Researcher: The site on this bacterial ATPase mixes hydrophobic side chains from helices and a strand with charged residues and a polar loop. An antibody Fv has to cover the greasy parts without stranding polar groups that would otherwise bond to water.

The target sequence is: MNNTELSHLILSDHSRIEAAISTGAAWEVWFQVEFLMLLRAAHLGVAREVPYPPPNQALHLDVLARHNVESYAIEVKVESATNAGNKLLAETRKDIEKIAKYTEPVDARWVVSLAYSDVAKHSLRGFTVQNNGHAIYHESGAIGCMIVTV

The starting Fv is: VH: QVQLQQSGPRLVRPSQTLSLTCAISGDSVSNSDAGWSWIRQSPSRGLEWLGRTVYRGSWYDDYAVSVKSRITVNPDTSRNQFTLQLNSVTPEDTALYYCARSNVGPGSKGVYFDYWGQGTLVTVSS VL: QSALTQPASVSGSPGQSITISCTGTSSQIRALESVSWYQQHPDKAPKVLLYELSKRPSGVSSRFSGSKSGNTASLTISGLQAEDQADYHCSSNFILIGVVFGGGTKLTVL

Co-folded model of the target and the binder:
């Protein structure tokens, strides 16, 4: 699996994501589970909350995914009431620094950032442009998805 | 054929603002597949990217950490040019300054500079 | 403390092949997959020779080729000519840092 395929997998679910957002509930918690289900439906093995290797054992990786002989370390950040607008990118930058500490051998290290507000989507588009070659950005419906490969 | 023509003062006093202009022909500053950068060169530091502006439905700016607090890169669509403004200069800002176009289109896998201005040697001294 | 390191100088004789290295830091090794190379003659602006590691712009001789092994990108110049005497710079875009250039390599043709 490559980053474009991951982006398309997530954005194929944009209608359910939009519906979850429209409830006003804590959709970021729901998406942590929904994302695991999307990966499983695409025939990936998944583990959640995987400890980082020493000396960073207190840190946990959101998702470790497996497909055939390949493995992917994934951190996920979604826009919420507490990290709305420009704050989403600031939190995403922290995840980029965090996943760089996941030094176990994997075939990819991905940071996924999901936005629904125009402000947040604008910031993710800008980051993608600024980090050309390392980040991709796609939209479906109201949902913007950036994936950074670390 | 794309050409970048630089202009601006060659001598600036310490604490003042360095302002340079890059006029574009053969392309538009609002070309969404291009980025518009300033790069400087000195014997001690070699080539140093300072920042860029990119139009992608909106204007996006990106600045090097070393100058981020002092730099602005401004597009001017009516004159088809972009400018460098570097505030509070010191003698360490003495360098040969280039403007350059980069390819940043959606299909690009990296950043590279395909067209460069002629260079402007700027001296910062009393 | 550039994220890209180049040798200060290399030399070769006409007709030989030479290689200029560009070595990155281990933290962002994927940046080396999209290295670009520039040739700069004295008192001239840099000119792009290669982009995206190994792609040549129109008008650049096929004597210039690019490759990567591990954390090192390489520019190879085959059939060395006197006009190849210049400075050579590598560059890439790094996450959270921006565009970085190597320190440059002076090629002398003897």
């Amino acid at each position: 699996m490559n980053n474009t395929e991951l982006s398309h997998l997530i954005l194929s679910d944009h209608s359910r994501i939009e519906a979850a957002i429209s409830t006003g509930a804590a959709w970021e918690v729901w998406f942590q589970v929904e994302f695991l289900m999307l990966l499983r439906a695409a025939h990936l093995g998944v583990a959640r909350e995987v400890p980082y290797p020493p000396p960073n054992q207190a840190l946990h990786l959101d998702v470790l995914a497996r497909h055939n002989v390949e493995s992917y370390a994934i951190e996920v950040k979604v826009e919420s009431a507490t990290n709305a607008g420009n704050k989403l990118l600031a939190e995403t930058r922290k995840d980029i620094e965090k996943i760089a500490k996941y030094t176990e051998p994997v075939d990819a290290r991905w940071v996924v950032s999901l936005a629904y507000s125009d402000v947040a989507k604008h910031s993710l588009r800008g980051f993608t442009v600024q980090n050309n070659g390392h980040a991709i950005y796609h939209e479906s419906g109201a949902i913007g998805c950036m994936i950074v490969t670390v | 054929q794309v050409q970048l023509q630089q202009s601006g003062p060659r001598l600036v006093r310490p604490s003042q603002t360095l302002s340079l202009t890059c006029a574009i022909s053969g392309d538009s500053v609002s070309n969404s597949d291009a980025g518009w950068s300033w790069i400087r060169q000195s014997p001690s530091r070699g080539l140093e990217w300072l920042g860029r502006t990119v139009y992608r439905g909106s204007w996006y700016d990106d600045y090097a950490v070393s100058v981020k607090s002092r730099i602005t890169v401004n597009p001017d669509t009516s004159r088809n040019q972009f400018t460098l403004q570097l505030n509070s200069v010191t003698p360490e800002d003495t360098a040969l300054y280039y403007c350059a176009r980069s390819n940043v289109g959606p299909g690009s896998k990296g950043v590279y500079f395909d067209y460069w201005g002629q260079g402007t040697l700027v001296t910062v001294s009393s | 403390q550039s994220a890209l390191t180049q040798p200060a100088s290399v030399s070769g004789s006409p007709g030989q092949s030479i290689t200029i290295s560009c070595t990155g830091t281990s933290s962002q090794i994927r940046a080396l997959e999209s290295v670009s190379w520039y040739q700069q003659h004295p008192d001239k602006a840099p000119k792009v020779l290669l982009y995206e590691l190994s792609k040549r712009p129109s008008g650049v001789s096929s004597r210039f080729s690019g490759s990567k092994s591990g954390n090192t990108a390489s520019l190879t110049i085959s059939g060395l000519q006197a006009e190849d005497q210049a400075d050579y710079h590598c560059s890439s875009n790094f996450i959270l840092i921006g565009v970085v250039f190597g320190g440059g390599t002076k090629l002398t043709v003897l």

Modeller: Every structure here is a computed model, and every outcome a prediction rather than a measurement. Numbering is sequential along each chain. Binder residues carry VH or VL, and unprefixed residues belong to the target. The reference is the best design so far.

Researcher: What does VH Y60N/V104F with VL A31L do to the starting design?

Modeller: It is predicted to be severely damaging. In the reference, VH Y60 in CDR-H2 lies against the helical residues H122, R125 and G126, while VH V104 and VL A31 only graze the loop. The variant has no reliable placement on the target, and no single change can be blamed.

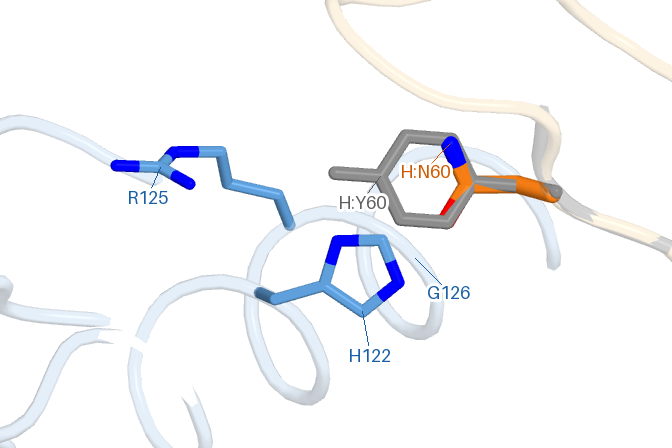
VH Y60N is laid onto the earlier pose near H122, R125 and G126, with the old side chain gray, the new one orange and target residues blue. Only one of the repeated predictions is pictured each time, with dashes for its possible hydrogen bonds; the text follows the consensus of the predictions, so the two can differ.

Researcher: And VH Y60R alone?

Modeller: That too is predicted to be severely damaging. No dependable binding arrangement emerges. A flexible cation may be a poor substitute for an aromatic ring beside the positively charged R125.

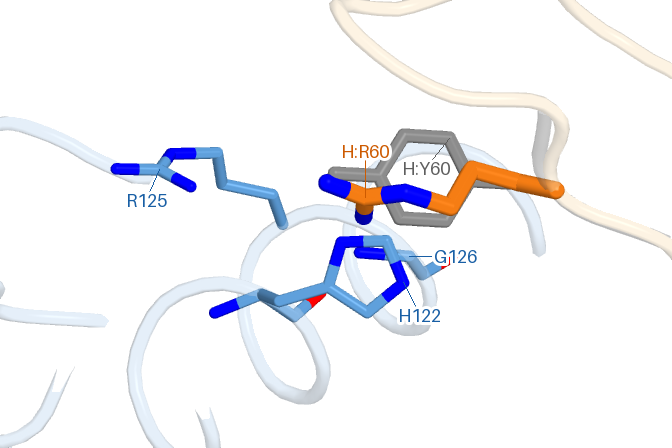
VH Y60R is superimposed on the earlier pose beside H122, R125 and G126.

Researcher: What about VH V104Y with VL R30G/I97E?

Modeller: The prediction is heavy damage. VL R30 in CDR-L1 gives up the side chain that meets T149, VH position 104 grows near N132, and a charge replaces VL I97, which has no stable target contact. The resulting complex is too uncertain to separate these effects.

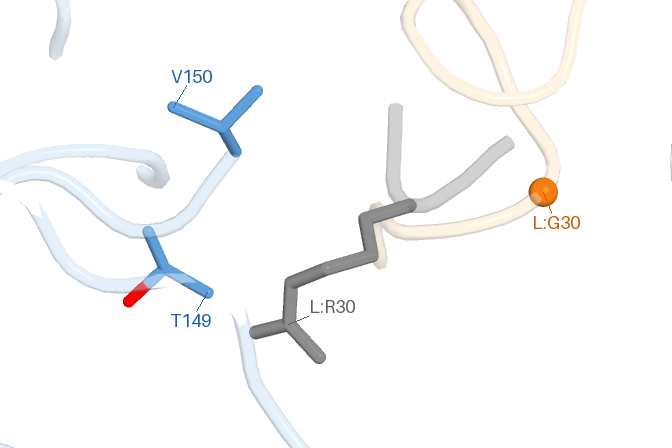
VL R30G is overlaid on the earlier pose near T149 and V150.

Researcher: How does VH R52Q with VL I95H/L96H fare?

Modeller: It is predicted to be very damaging. In the reference, VH R52 hydrogen-bonds to the Q130 backbone. In CDR-L3, VL I95 nestles against I96, H134, V148 and V150, and VL L96 against R93, I96 and F127. Polar histidines plausibly suit this largely hydrophobic patch poorly, but the variant has no trustworthy pose to confirm it.

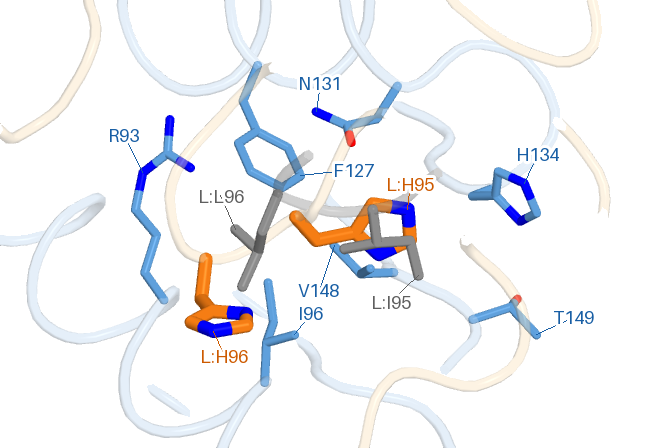
VL I95H/L96H is shown with target residues including R93, I96, F127 and H134.

Researcher: What happens with VL I95V?

Modeller: This change is predicted to be damaging. Valine keeps I96, H134 and V148 and picks up F127, but no longer reaches V150. VL N93 also loses its hydrogen bond to the N132 backbone. The shorter side chain seems to underfill the patch, and the starting design remains the reference.

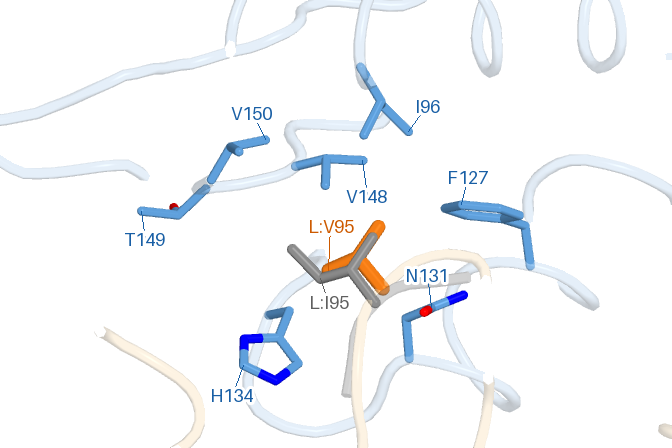
VL I95V appears among I96, F127, H134, V148 and V150.

Researcher: And VH V111Y with VL F94S?

Modeller: The pair is predicted to be tolerated, without a gain, so it is not kept. Both positions merely brush the target loop before and after, which may explain their latitude. Nearby, VL N93 loses hydrogen bonds to N132 and H134, while VH R52 gains one to Q130.

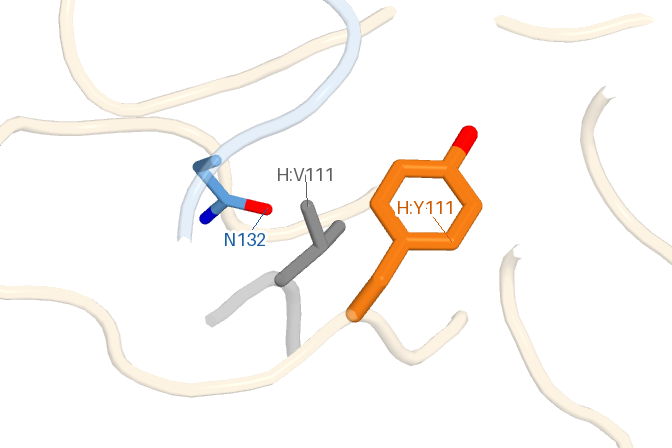
VH V111Y is drawn beside N132.

Researcher: What does VH V54I do?

Modeller: It is predicted to be advantageous and becomes the reference. Both side chains rest on V129, and isoleucine's extra carbon probably improves the hydrophobic fit between CDR-H2 and the helix. The surroundings shift too: VH R52 and the VH Y60 backbone gain hydrogen bonds to Q130, while VH D61, VL N93 and VL L96 lose bonds to Q130, N132 and N131, respectively.

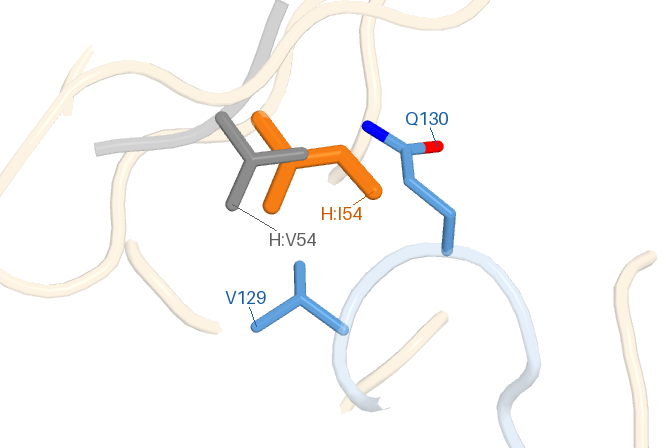
VH V54I is shown with V129 and Q130.

Researcher: From there, what about VH S58G/Y60F with VL A31L?

Modeller: Severe damage is predicted. VH Y60 loses its hydroxyl, glycine may loosen CDR-H2 where VH S58 skims H122, and VL position 31 grows beside H134. With no credible pose, the cause stays open, although VL A31L also appears in an earlier badly damaged variant.

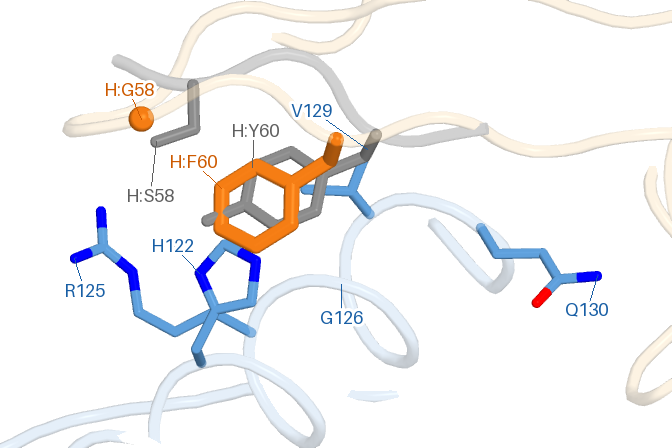
VH S58G/Y60F appears alongside H122, R125, G126, V129 and Q130.

Researcher: And VH Y60N with VL N93L?

Modeller: This combination is predicted to be tolerated, leaving the reference unchanged. VH N60 keeps only V129 from the tyrosine's contacts. VL L93 trades the asparagine's hydrogen bond to the Q130 backbone for packing against N131 and H134. A gain in VL may offset a loss in VH, but either way the tyrosine is dispensable in this setting.

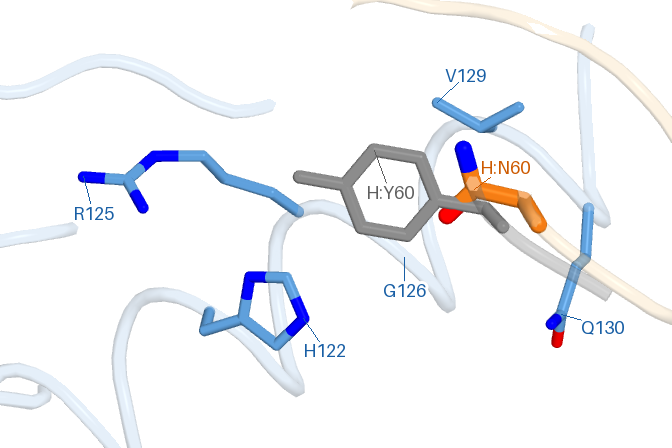
VH Y60N is pictured with H122, R125, G126, V129 and Q130.

Researcher: How does VH R52Y compare?

Modeller: It is predicted to be damaging. Tyrosine leans on V129 and Q130 but lacks arginine's hydrogen bonds to the Q130 backbone and side chain. The VH Y60 backbone also lets go of Q130. A new bond from VH S108 to N132 apparently does not compensate.

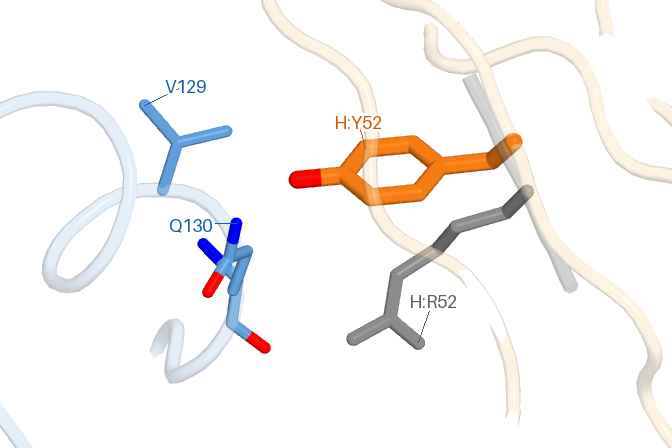
VH R52Y is drawn next to V129 and Q130.

Researcher: What about VL N93L/I97L?

Modeller: These changes are predicted to be advantageous, and both carry forward. VL L93 again exchanges a bond to Q130 for packing against N131 and H134, keeping its backbone bond to H134, and VH S108 gains a bond to N132. VL position 97 makes no lasting target contact with either side chain, so VL N93L is the likelier contributor, though no variant isolates it.

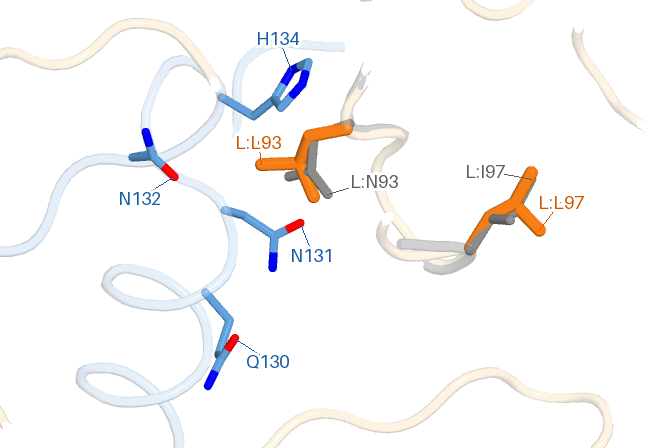
VL N93L/I97L is shown with Q130, N131, N132 and H134.

Researcher: And VH V104S with VL I29R/I95L?

Modeller: This variant is predicted to be advantageous and takes over as the reference. VL L95 retains the isoleucine's partners and adds F127 and N131, suggesting that branching farther from the backbone fits better. VH S104 comes only lightly against N132, VL R29 stays clear of the target, and VH G110 gains a backbone-to-backbone hydrogen bond with N132. The credit belongs to the set.

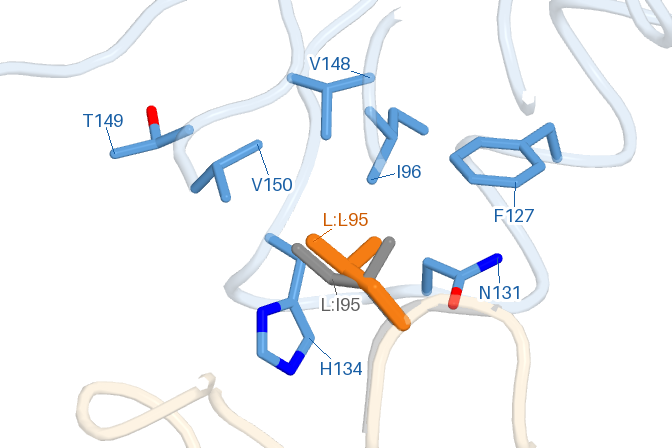
VL I95L appears among I96, F127, N131, H134, V148 and V150.

Researcher: What follows from VH V111E with VL L95I/L96Y?

Modeller: The variant is predicted to be highly damaging. VL I95 holds only F127 and H134. VL Y96 hydrogen-bonds to the R93 backbone but loses the leucine's contact with target I96, and VH position 111 loses its faint touch on N132. The bulky ring may lever CDR-L3 off the hydrophobic patch, though its effect is not isolated.

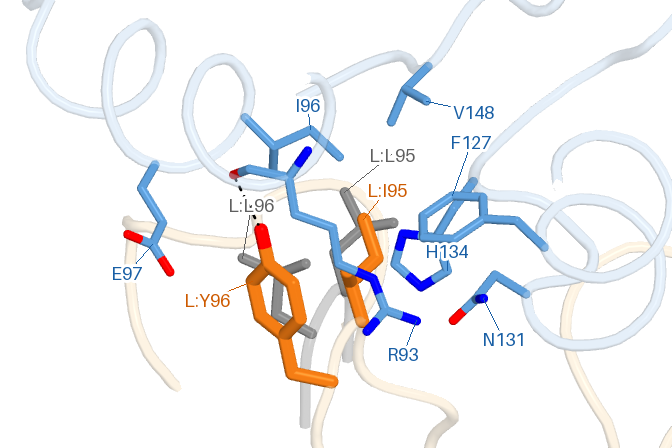
VL L95I/L96Y is pictured with target R93, I96, E97, F127 and H134.

Researcher: What about VH G110S?

Modeller: It is predicted to be tolerated, and the reference keeps glycine. Serine at this CDR-H3 position loses the backbone hydrogen bonds to N132 and scarcely meets it. The contacts do not explain why that costs so little.

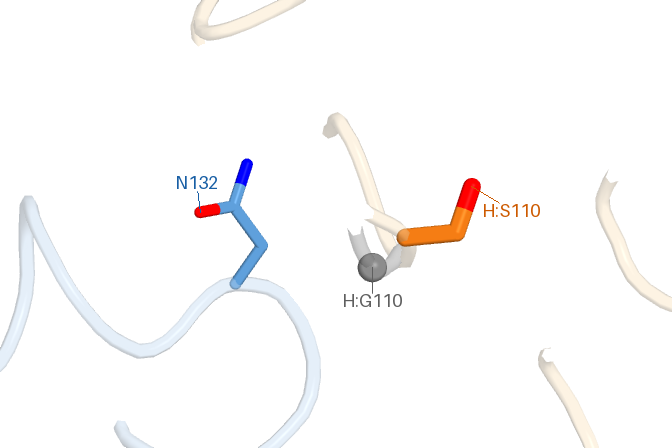
VH G110S is shown beside N132.

Researcher: And VH I54L with VL L95F?

Modeller: Together they are predicted to be severely damaging. VH L54 still meets V129 and Q130, and VL F95 keeps the leucine's partners while adding T149 and a backbone bond to R93. However, VH G110, VL R30 and VL L93 lose hydrogen bonds to N132, G133 and H134, respectively. The ring may crowd its neighbours off the loop, although the VH change could also contribute.

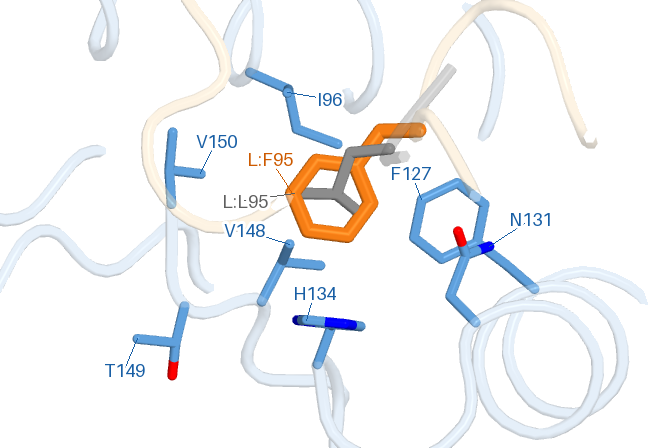
VL L95F is drawn with I96, F127, N131, H134, V148, T149 and V150.

Researcher: How does VH I54A fare?

Modeller: Alanine is predicted to be damaging. It no longer reaches V129 or Q130, and VH R52 and VH Y60 lose hydrogen bonds to Q130, despite new bonds forming elsewhere. Along with isoleucine's advantage over valine, this suggests the position needs enough hydrophobic bulk to meet the helix.

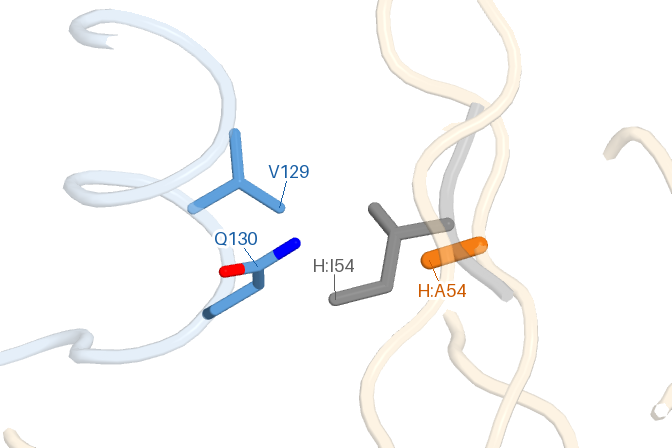
VH I54A appears next to V129 and Q130.

Researcher: What about VH Y60R with VL L96I?

Modeller: This pair is predicted to be strongly damaging. VH R60 stays along the helix and bonds to the H122 backbone, but loses the bond to Q130 and puts a positive charge against R125. VL I96 retains E97 while losing target R93 and I96. Charge repulsion and poorer packing are both plausible causes.

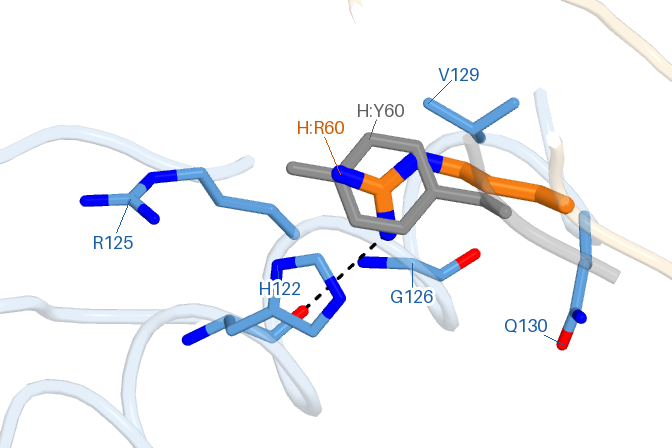
VH Y60R is shown alongside H122, R125, G126, V129 and Q130.

Researcher: Which design comes out best overall?

Modeller: The one carrying VH V54I/V104S and VL I29R/N93L/I95L/I97L. It is predicted to be far better than the start, with a confidently modelled interface.

Its sequence is: VH: QVQLQQSGPRLVRPSQTLSLTCAISGDSVSNSDAGWSWIRQSPSRGLEWLGRTIYRGSWYDDYAVSVKSRITVNPDTSRNQFTLQLNSVTPEDTALYYCARSNSGPGSKGVYFDYWGQGTLVTVSS VL: QSALTQPASVSGSPGQSITISCTGTSSQRRALESVSWYQQHPDKAPKVLLYELSKRPSGVSSRFSGSKSGNTASLTISGLQAEDQADYHCSSLFLLLGVVFGGGTKLTVL

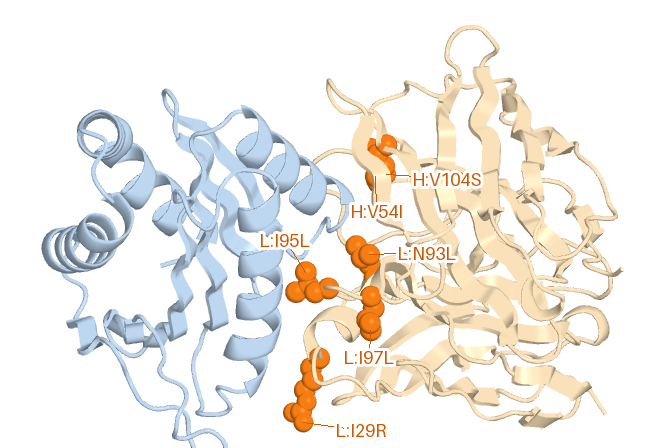
The whole final complex shows the target in pale blue, the binder in pale orange and the side chains that differ from the start as orange spheres.

Researcher: So what does this target want from a binder?

Modeller: The predictions favor well-fitted aliphatic side chains supported by hydrogen bonds. In CDR-L3, that means VL L95 against the patch around target I96, F127, V148 and V150, VL L96 reaching target I96, and VL L93 against N131 and H134, though the evidence for these leucines comes from combined changes. In CDR-H2, they favor VH I54 on V129, VH R52 donating hydrogen bonds to Q130, and VH Y60 along the helix.

They argue against arginine at VH 60, tyrosine at VH 52, and smaller side chains at VH 54 or VL 95. Every variant with a ring at VL 95 or 96 also fares badly, always alongside other changes. VH 110, VH 111 and VL 94 allow some variation. Above all, the predictions favor side chains that fill their patch without displacing their neighbours.